# Fitting a nanobody to an acidic face of phosphomannomutase

A surface that mixes carboxylates with small nonpolar side chains poses a chemical problem: a binder must cover the nonpolar patches without stranding charged groups away from water. This site on a phosphomannomutase from Rhodobacterales is such a surface, formed mostly by β-strands.

Target sequence: MFTIEHEFDSTVITLVDEGQVPLQEDVVVNGFEECITVEQYDTRLNQIQKITLSIAQMRDLGAAISLPEGVYSRSDALPSGALTSDTQSSDTQS

Starting nanobody: QVQLVESVGGLVQPGDSLRLSCAASGPDFDKLGFAWFRQVPGKEREFVSHIRWDGATLYADSVEGRFTISRDSAKRTVYLQMNTLAPEDTAAYYCAASSFRAFRLRHPGQYESWGQGTLVTVSS

Modelled complex:
Amino acid sequence: MFTIEHEFDSTVITLVDEGQVPLQEDVVVNGFEECITVEQYDTRLNQIQKITLSIAQMRDLGAAISLPEGVYSRSDALPSGALTSDTQSSDTQS
Amino acid sequence: QVQLVESVGGLVQPGDSLRLSCAASGPDFDKLGFAWFRQVPGKEREFVSHIRWDGATLYADSVEGRFTISRDSAKRTVYLQMNTLAPEDTAAYYCAASSFRAFRLRHPGQYESWGQGTLVTVSS
Repeated sequence: MFTIEHEFDSTVITLVDEGQVPLQEDVVVNGFEECITVEQYDTRLNQIQKITLSIAQMRDLGAAISLPEGVYSRSDALPSGALTSDTQSSDTQS
Repeated sequence: QVQLVESVGGLVQPGDSLRLSCAASGPDFDKLGFAWFRQVPGKEREFVSHIRWDGATLYADSVEGRFTISRDSAKRTVYLQMNTLAPEDTAAYYCAASSFRAFRLRHPGQYESWGQGTLVTVSS
């Protein structure tokens, strides 16, 4: 589940995990004109962790996880050399 | 930075009601979320309730239906109405504030500002 809230100078997206246990902590994505920040509470460190992404990095992440090979599957594991080189070359260097 | 001051707690009997208040001073009251936590000596702080900047509320299962969190922007004050108190509600109660826009703000580390705490004792 997610929500989108518009502020004067940013967009705030909150992601609430409803998948399989163990559920992850909420993720807060702050969209600014030139960058995106992603924040999440880390229960081991007892603090909010923050990373900063470009808009392009966020789009690339979305594209990557939309592909079958961008999502880990333990039951479909293949030799590591078969997956990483070919996939990266064909997707990004056209 | 917001500063938080809780009302004086009290000694009450099982079944009684008590209302705590938390006065907030400083900028941006309307942009903050607020929570109540409680702590029994020797245990970690336990989440009680949270109210978002937009008024949405969250309750621990142990208090839902008995406790009500509210906020008053004009008075810059957050309240915890505690009904049907039981001995297991005995604790130090803390008001906390955060600018973090999550919905599930159940962890103390998500809060930036804290009150000094006030003792509530429910006799057995």

All structures and outcomes here are computed predictions, and none has been confirmed by experiment. Numbering runs sequentially along each chain and follows no antibody scheme.

The nanobody engages mainly through its third binding loop, CDR3, where Phe100 and Phe103 lie against the strands and Arg101 forms a salt bridge with target Glu7. The second loop, CDR2, sets Arg52, Trp53 and Asp54 around target Glu5. Each round mutates the current lead, the best design so far.

## CDR3 across the strands

Round 1 introduces Arg101Tyr/Arg104Lys, and predicted binding is sharply reduced. In the starting design, Arg101 pairs with target Glu7, while Arg104 hydrogen-bonds to the backbone of target Asp17. Tyrosine lacks the charge and lysine the branched guanidinium group, so either could be responsible. The variant cannot be placed reliably on the target.

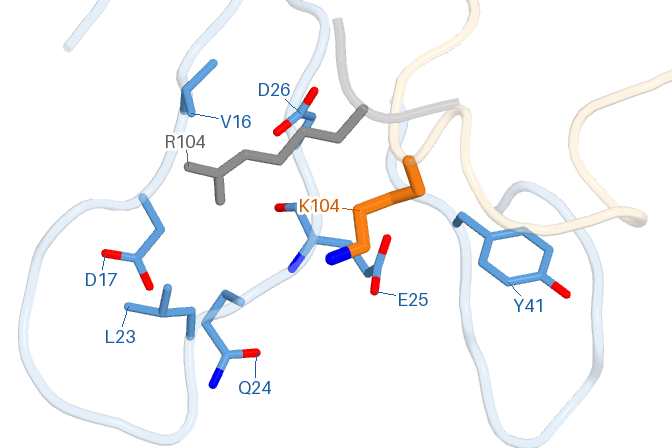
Arg104Lys is overlaid on the earlier pose near target Asp17 and Asp26, with the old side chain gray, the new one orange and target residues blue. The close-ups each come from a single predicted structure, whose polar contacts are dashed; some don't hold up in repeat predictions, and the text doesn't count them.

In round 2, His107Tyr/Gly109Arg is predicted to bind far worse. His107 hydrogen-bonds to target Glu25 and rests against target Tyr41, while Gly109 just grazes target Tyr41 and Asn46. Both replacements add bulk and may crowd this corner, but their effects cannot be separated, and the new contacts are uncertain.

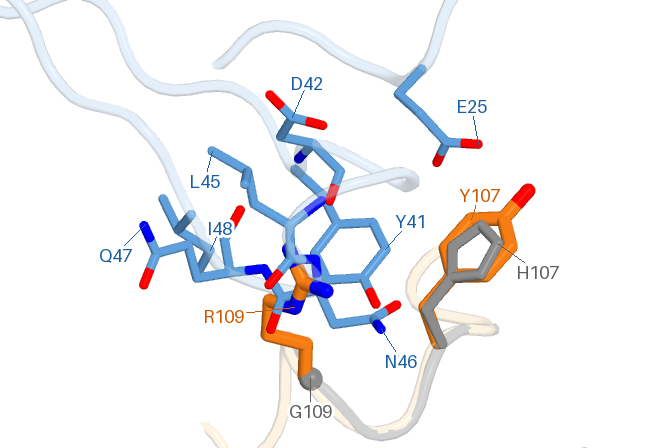
His107Tyr/Gly109Arg is overlaid on the earlier pose near target Glu25, Tyr41 and Asn46.

Ala102Ile, in round 3, is predicted to weaken binding greatly. The small alanine sits against target Asp26, a loop residue. No dependable complex emerges with isoleucine, perhaps because a branched hydrocarbon fits poorly so close to a carboxylate.

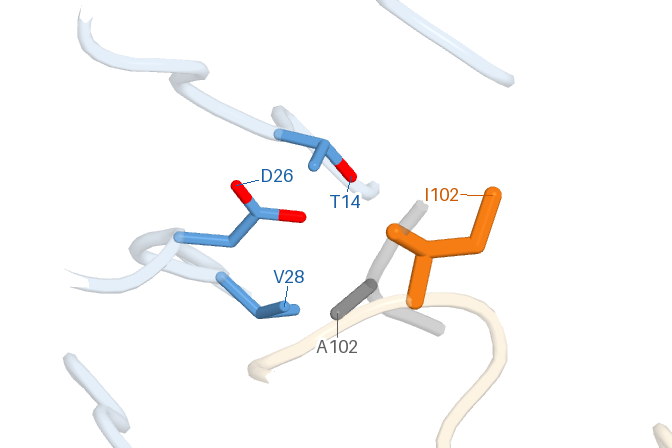
Ala102Ile is overlaid on the earlier pose near target Thr14, Asp26 and Val28.

Round 4 tests Phe103Gln, which is predicted to diminish binding severely. The phenyl ring covers target Thr3, Thr14 and Val16, whose methyl groups offer a nonpolar platform. Flexible, polar glutamine is probably a poor cover for it, although the variant's placement is unresolved.

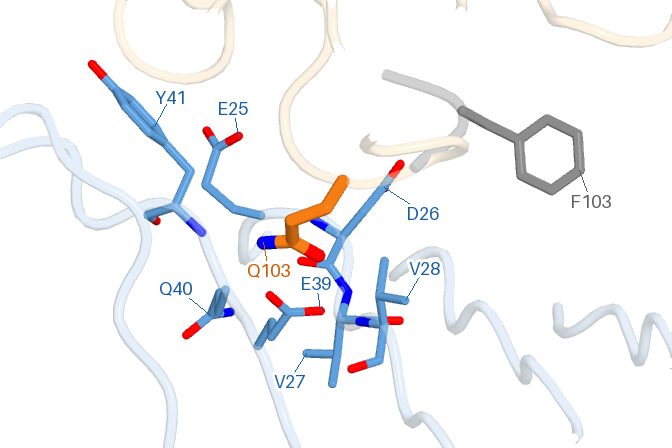
Phe103Gln is overlaid on the earlier pose, with target Asp26, Val28 and Tyr41 drawn.

With Phe100Tyr/Pro108Thr in round 5, predicted binding is improved. Tyr100 keeps the ring's contacts with target Val28, Glu39 and Ile48 and adds a hydrogen bond to the backbone of target Tyr41. Where proline has no steady partner, Thr108 hydrogen-bonds to target Asn46, as the backbone of binder Gly109 now does too. Either new hydroxyl may contribute, and both mutations enter the current lead.

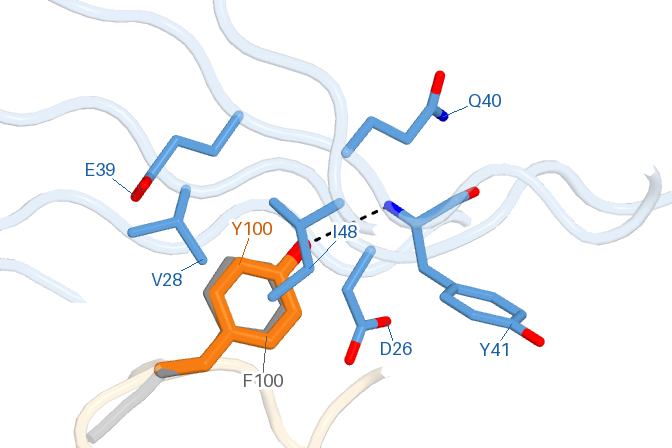
Phe100Tyr is shown with target Val28, Glu39, Tyr41 and Ile48.

## CDR2 and the CDR3 contact surface

Round 6 makes Trp53Arg, and the variant is predicted to bind much worse. Tryptophan lies against target Glu5, so a positive charge might seem suitable, yet no credible binding arrangement results. One possible reason is that binder Arg52 already pairs with that glutamate, and an adjacent arginine repels it.

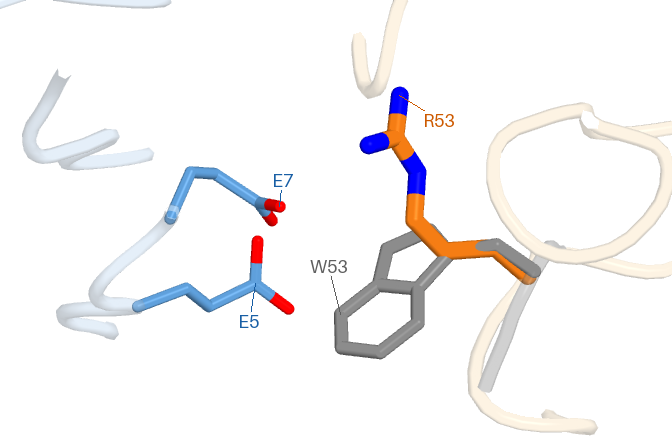
Trp53Arg is overlaid on the earlier pose near target Glu5 and Glu7.

Tyr100Trp/Arg104Pro, in round 7, is predicted to weaken binding drastically. In the current lead, Arg104 holds target Asp26 through a salt bridge and a backbone hydrogen bond. Proline has neither a charge nor a backbone NH, while tryptophan replaces the hydroxyl-bearing ring of Tyr100 with a larger one. Either change could disturb the loop, whose position on the target becomes uncertain.

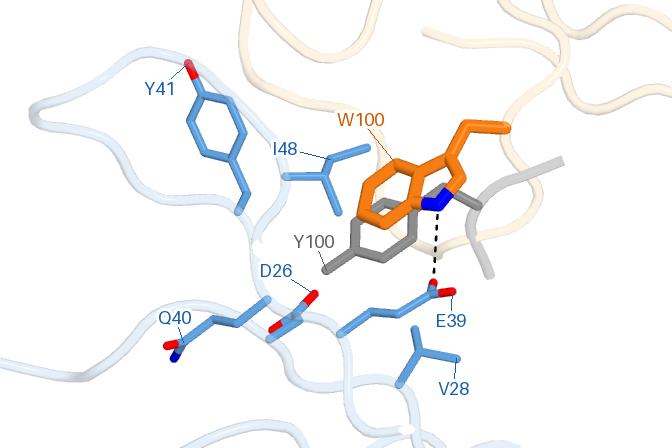
Tyr100Trp is shown with target Val28, Glu39, Tyr41 and Ile48.

After His107Met in round 8, predicted binding is greatly reduced. Histidine leans on target Tyr41, and methionine may fit that space poorly. Without a trustworthy model of the new complex, the contacts leave the size of the loss unexplained.

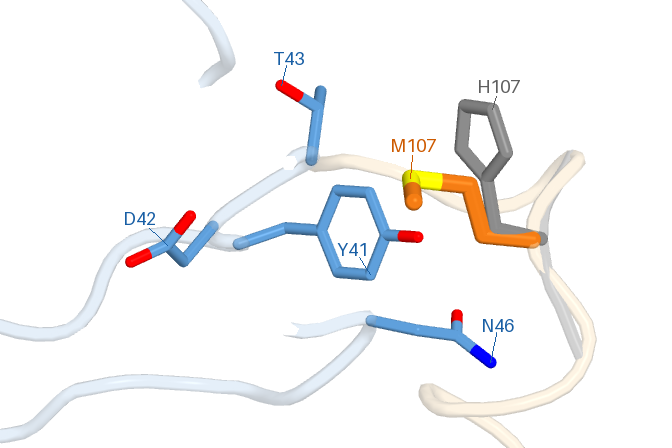
His107Met is overlaid on the earlier pose near target Tyr41 and Asn46.

In round 9, Gly109Asp is predicted to diminish binding sharply. The glycine backbone hydrogen-bonds to target Asn46, whereas the variant has no well-defined placement. Aspartate restricts the backbone and brings negative charge toward an acidic target, and either property could be costly.

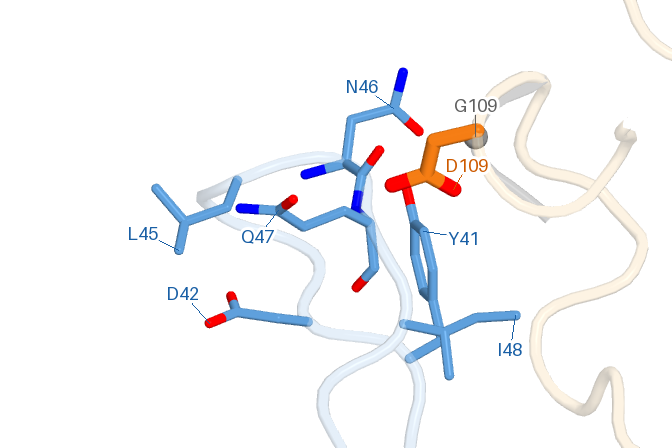
Gly109Asp is overlaid on the earlier pose near target Tyr41, Asp42 and Asn46.

Round 10 brings Thr108Val, which is predicted to bind worse. Valine resembles threonine in shape but has a methyl in place of the hydroxyl, and the hydrogen bond to target Asn46 disappears. So do the bonds from binder Gly109 to target Asn46 and from binder Tyr100 to target Tyr41, although binder His107 regains its bond to target Glu25. The threonine hydroxyl thus appears to help align its neighbors.

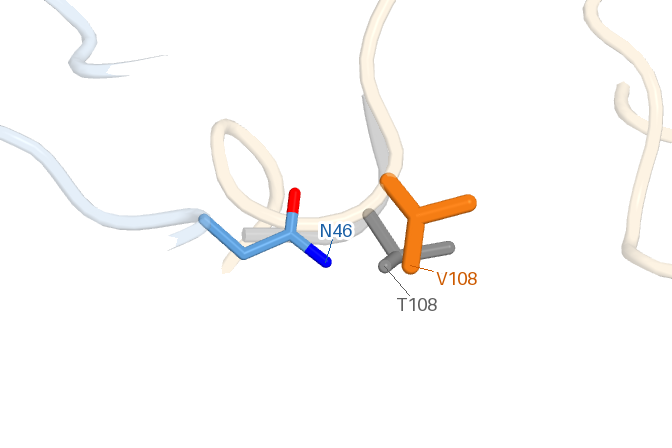
Thr108Val is shown beside target Asn46.

Trp53Ser, in round 11, leaves predicted binding essentially unchanged. Serine gives up the contact with target Glu5 and makes no lasting one of its own, suggesting that the large indole contributes little. The loss in round 6 therefore probably reflects what arginine introduces. The current lead keeps Trp53.

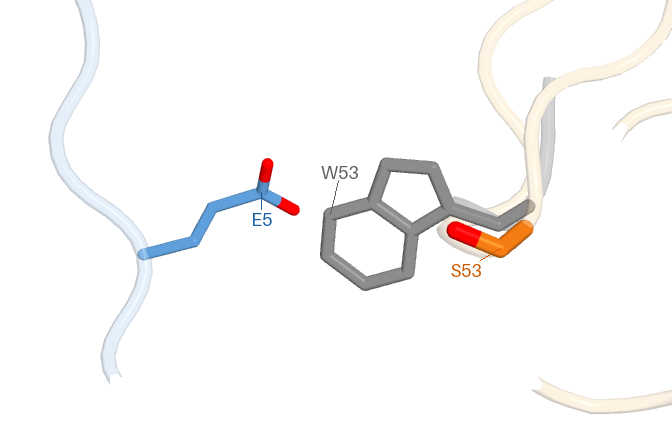
Trp53Ser is shown beside target Glu5.

In round 12, Phe103Leu is predicted to bind far worse. Leucine preserves nonpolar character at the position facing target Thr3, Thr14 and Val16, but gives no reliable complex. Taken with the glutamine result, this suggests that the patch needs the breadth and flatness of a ring as well as hydrophobicity.

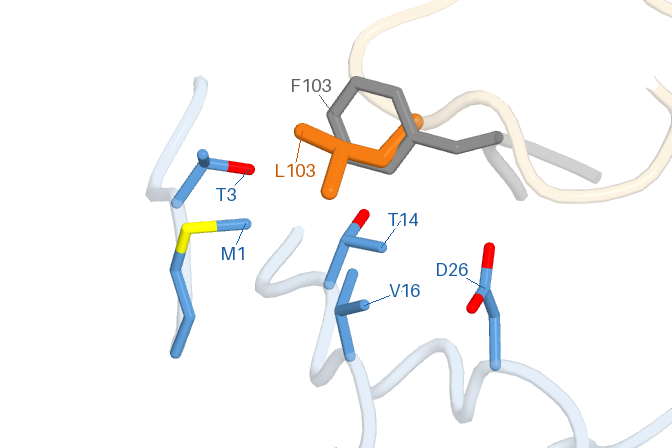
Phe103Leu is shown with target Met1, Thr3, Thr14 and Val16.

## Around target Tyr41, Asp26 and Glu5

Round 13 tests His107Gly, which is predicted to strengthen binding. The histidine's packing against target Tyr41 is lost, and glycine only brushes target Tyr41 and Asn46, so the contacts do not explain the gain. Glycine may let the loop turn with less strain, a reading compatible with the losses in the bulkier methionine and tyrosine variants. Gly107 is carried forward.

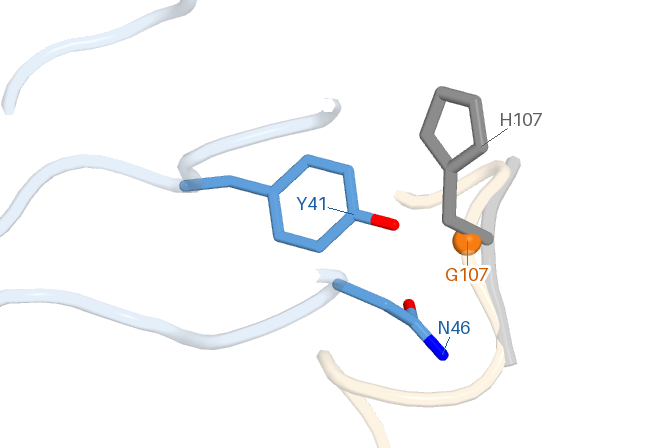
His107Gly is shown with target Tyr41 and Asn46.

Arg104His, in round 14, is predicted to boost binding and joins the current lead. Histidine retains the packing and backbone hydrogen bond with target Asp26, while a side-chain hydrogen bond replaces the salt bridge. The compact ring may be less costly to hold still than a long arginine. An acidic partner does not always call for a positive charge.

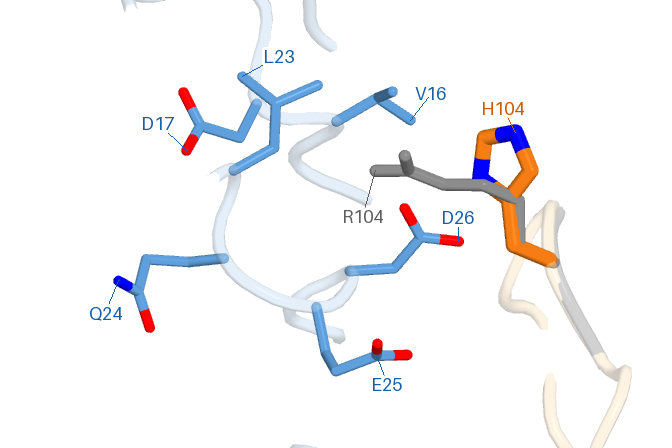
Arg104His is shown with target Gln24, Glu25 and Asp26.

Round 15 combines Trp53His/Leu105Met, and predicted binding is improved. His53 hydrogen-bonds to target Glu5, where tryptophan merely rests against it, and binder Arg101 gains a salt bridge to the same glutamate. Neither leucine nor methionine at binder position 105 touches the target consistently. The richer polar network is a plausible cause, but an indirect effect of Met105 cannot be excluded, and both mutations are kept.

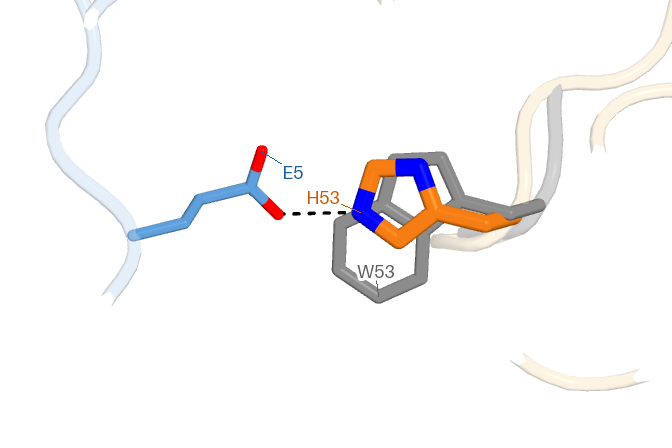
Trp53His is shown beside target Glu5.

## The surface around target Thr14

In round 16, Arg101Ile is predicted to weaken binding. Isoleucine still lies against target Val12 and keeps the backbone hydrogen bond to target Thr14, but the salt bridges to target Glu5 and Glu7 vanish. Because the other contacts survive, the loss points to the value of arginine's charge.

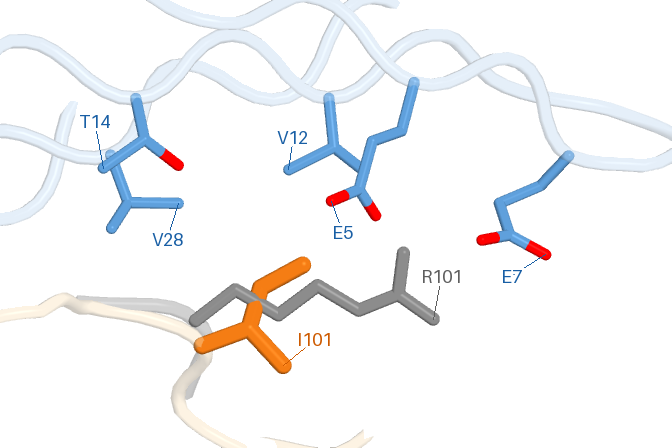
Arg101Ile is shown with target Glu5, Glu7, Val12 and Thr14.

With Phe103Ala/Gly109Arg in round 17, predicted binding is severely reduced. Ala103 keeps its backbone bond to target Asp26 but loses the ring's contacts with target Met1, Thr3, Thr14 and Val16. Arg109 retains the backbone bond to target Asn46 and also settles against that residue. The missing ring is the likelier cause, given rounds 4 and 12, although every variant lacking Gly109 also fares poorly.

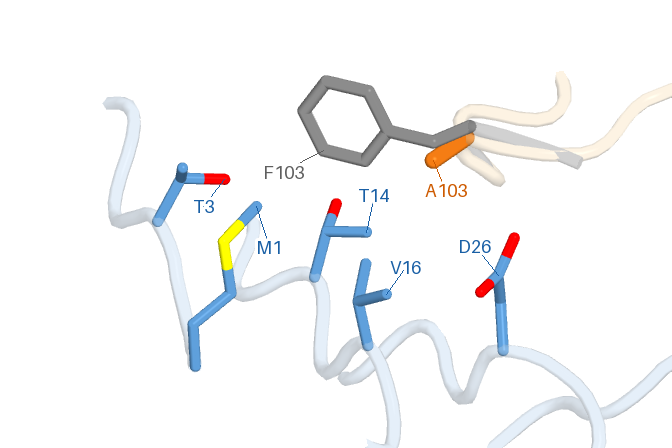
Phe103Ala is shown with target Met1, Thr3, Thr14, Val16 and Asp26.

## The assembled interface

The best design is the lead from round 15, which carries Trp53His/Phe100Tyr/Arg104His/Leu105Met/His107Gly/Pro108Thr. It is predicted to bind far better than the starting nanobody, and its interface is modelled with confidence.

Final nanobody: QVQLVESVGGLVQPGDSLRLSCAASGPDFDKLGFAWFRQVPGKEREFVSHIRHDGATLYADSVEGRFTISRDSAKRTVYLQMNTLAPEDTAAYYCAASSYRAFHMRGTGQYESWGQGTLVTVSS

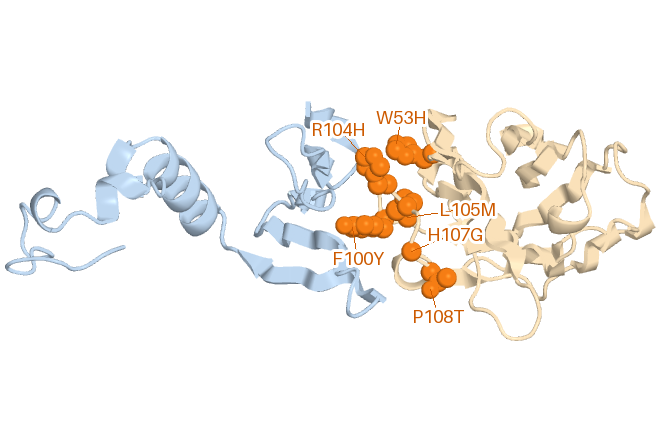
The whole complex shows the target in pale blue and the binder in pale orange, with side chains that differ from the start as orange spheres.

The predictions favor a binder built around two aromatic rings: Phe103 over target Met1, Thr3, Thr14 and Val16, and Tyr100 over target Val28, Glu39 and Ile48. Between them, they favor Arg101 bridging target Glu5 and Glu7. Around this core, compact hydrogen-bonding side chains suit the site, with His104 at target Asp26, Thr108 at target Asn46 and, less certainly, His53 joining Arg52 at target Glu5.

Binder positions 102, 107 and 109 are best kept small, as alanine, glycine and glycine. The predictions disfavor replacing the ring at 103, removing the charge at 101 or the hydroxyl at 108, and placing arginine at 53. Even on this acidic face, positive charge appears to help only where the geometry suits it.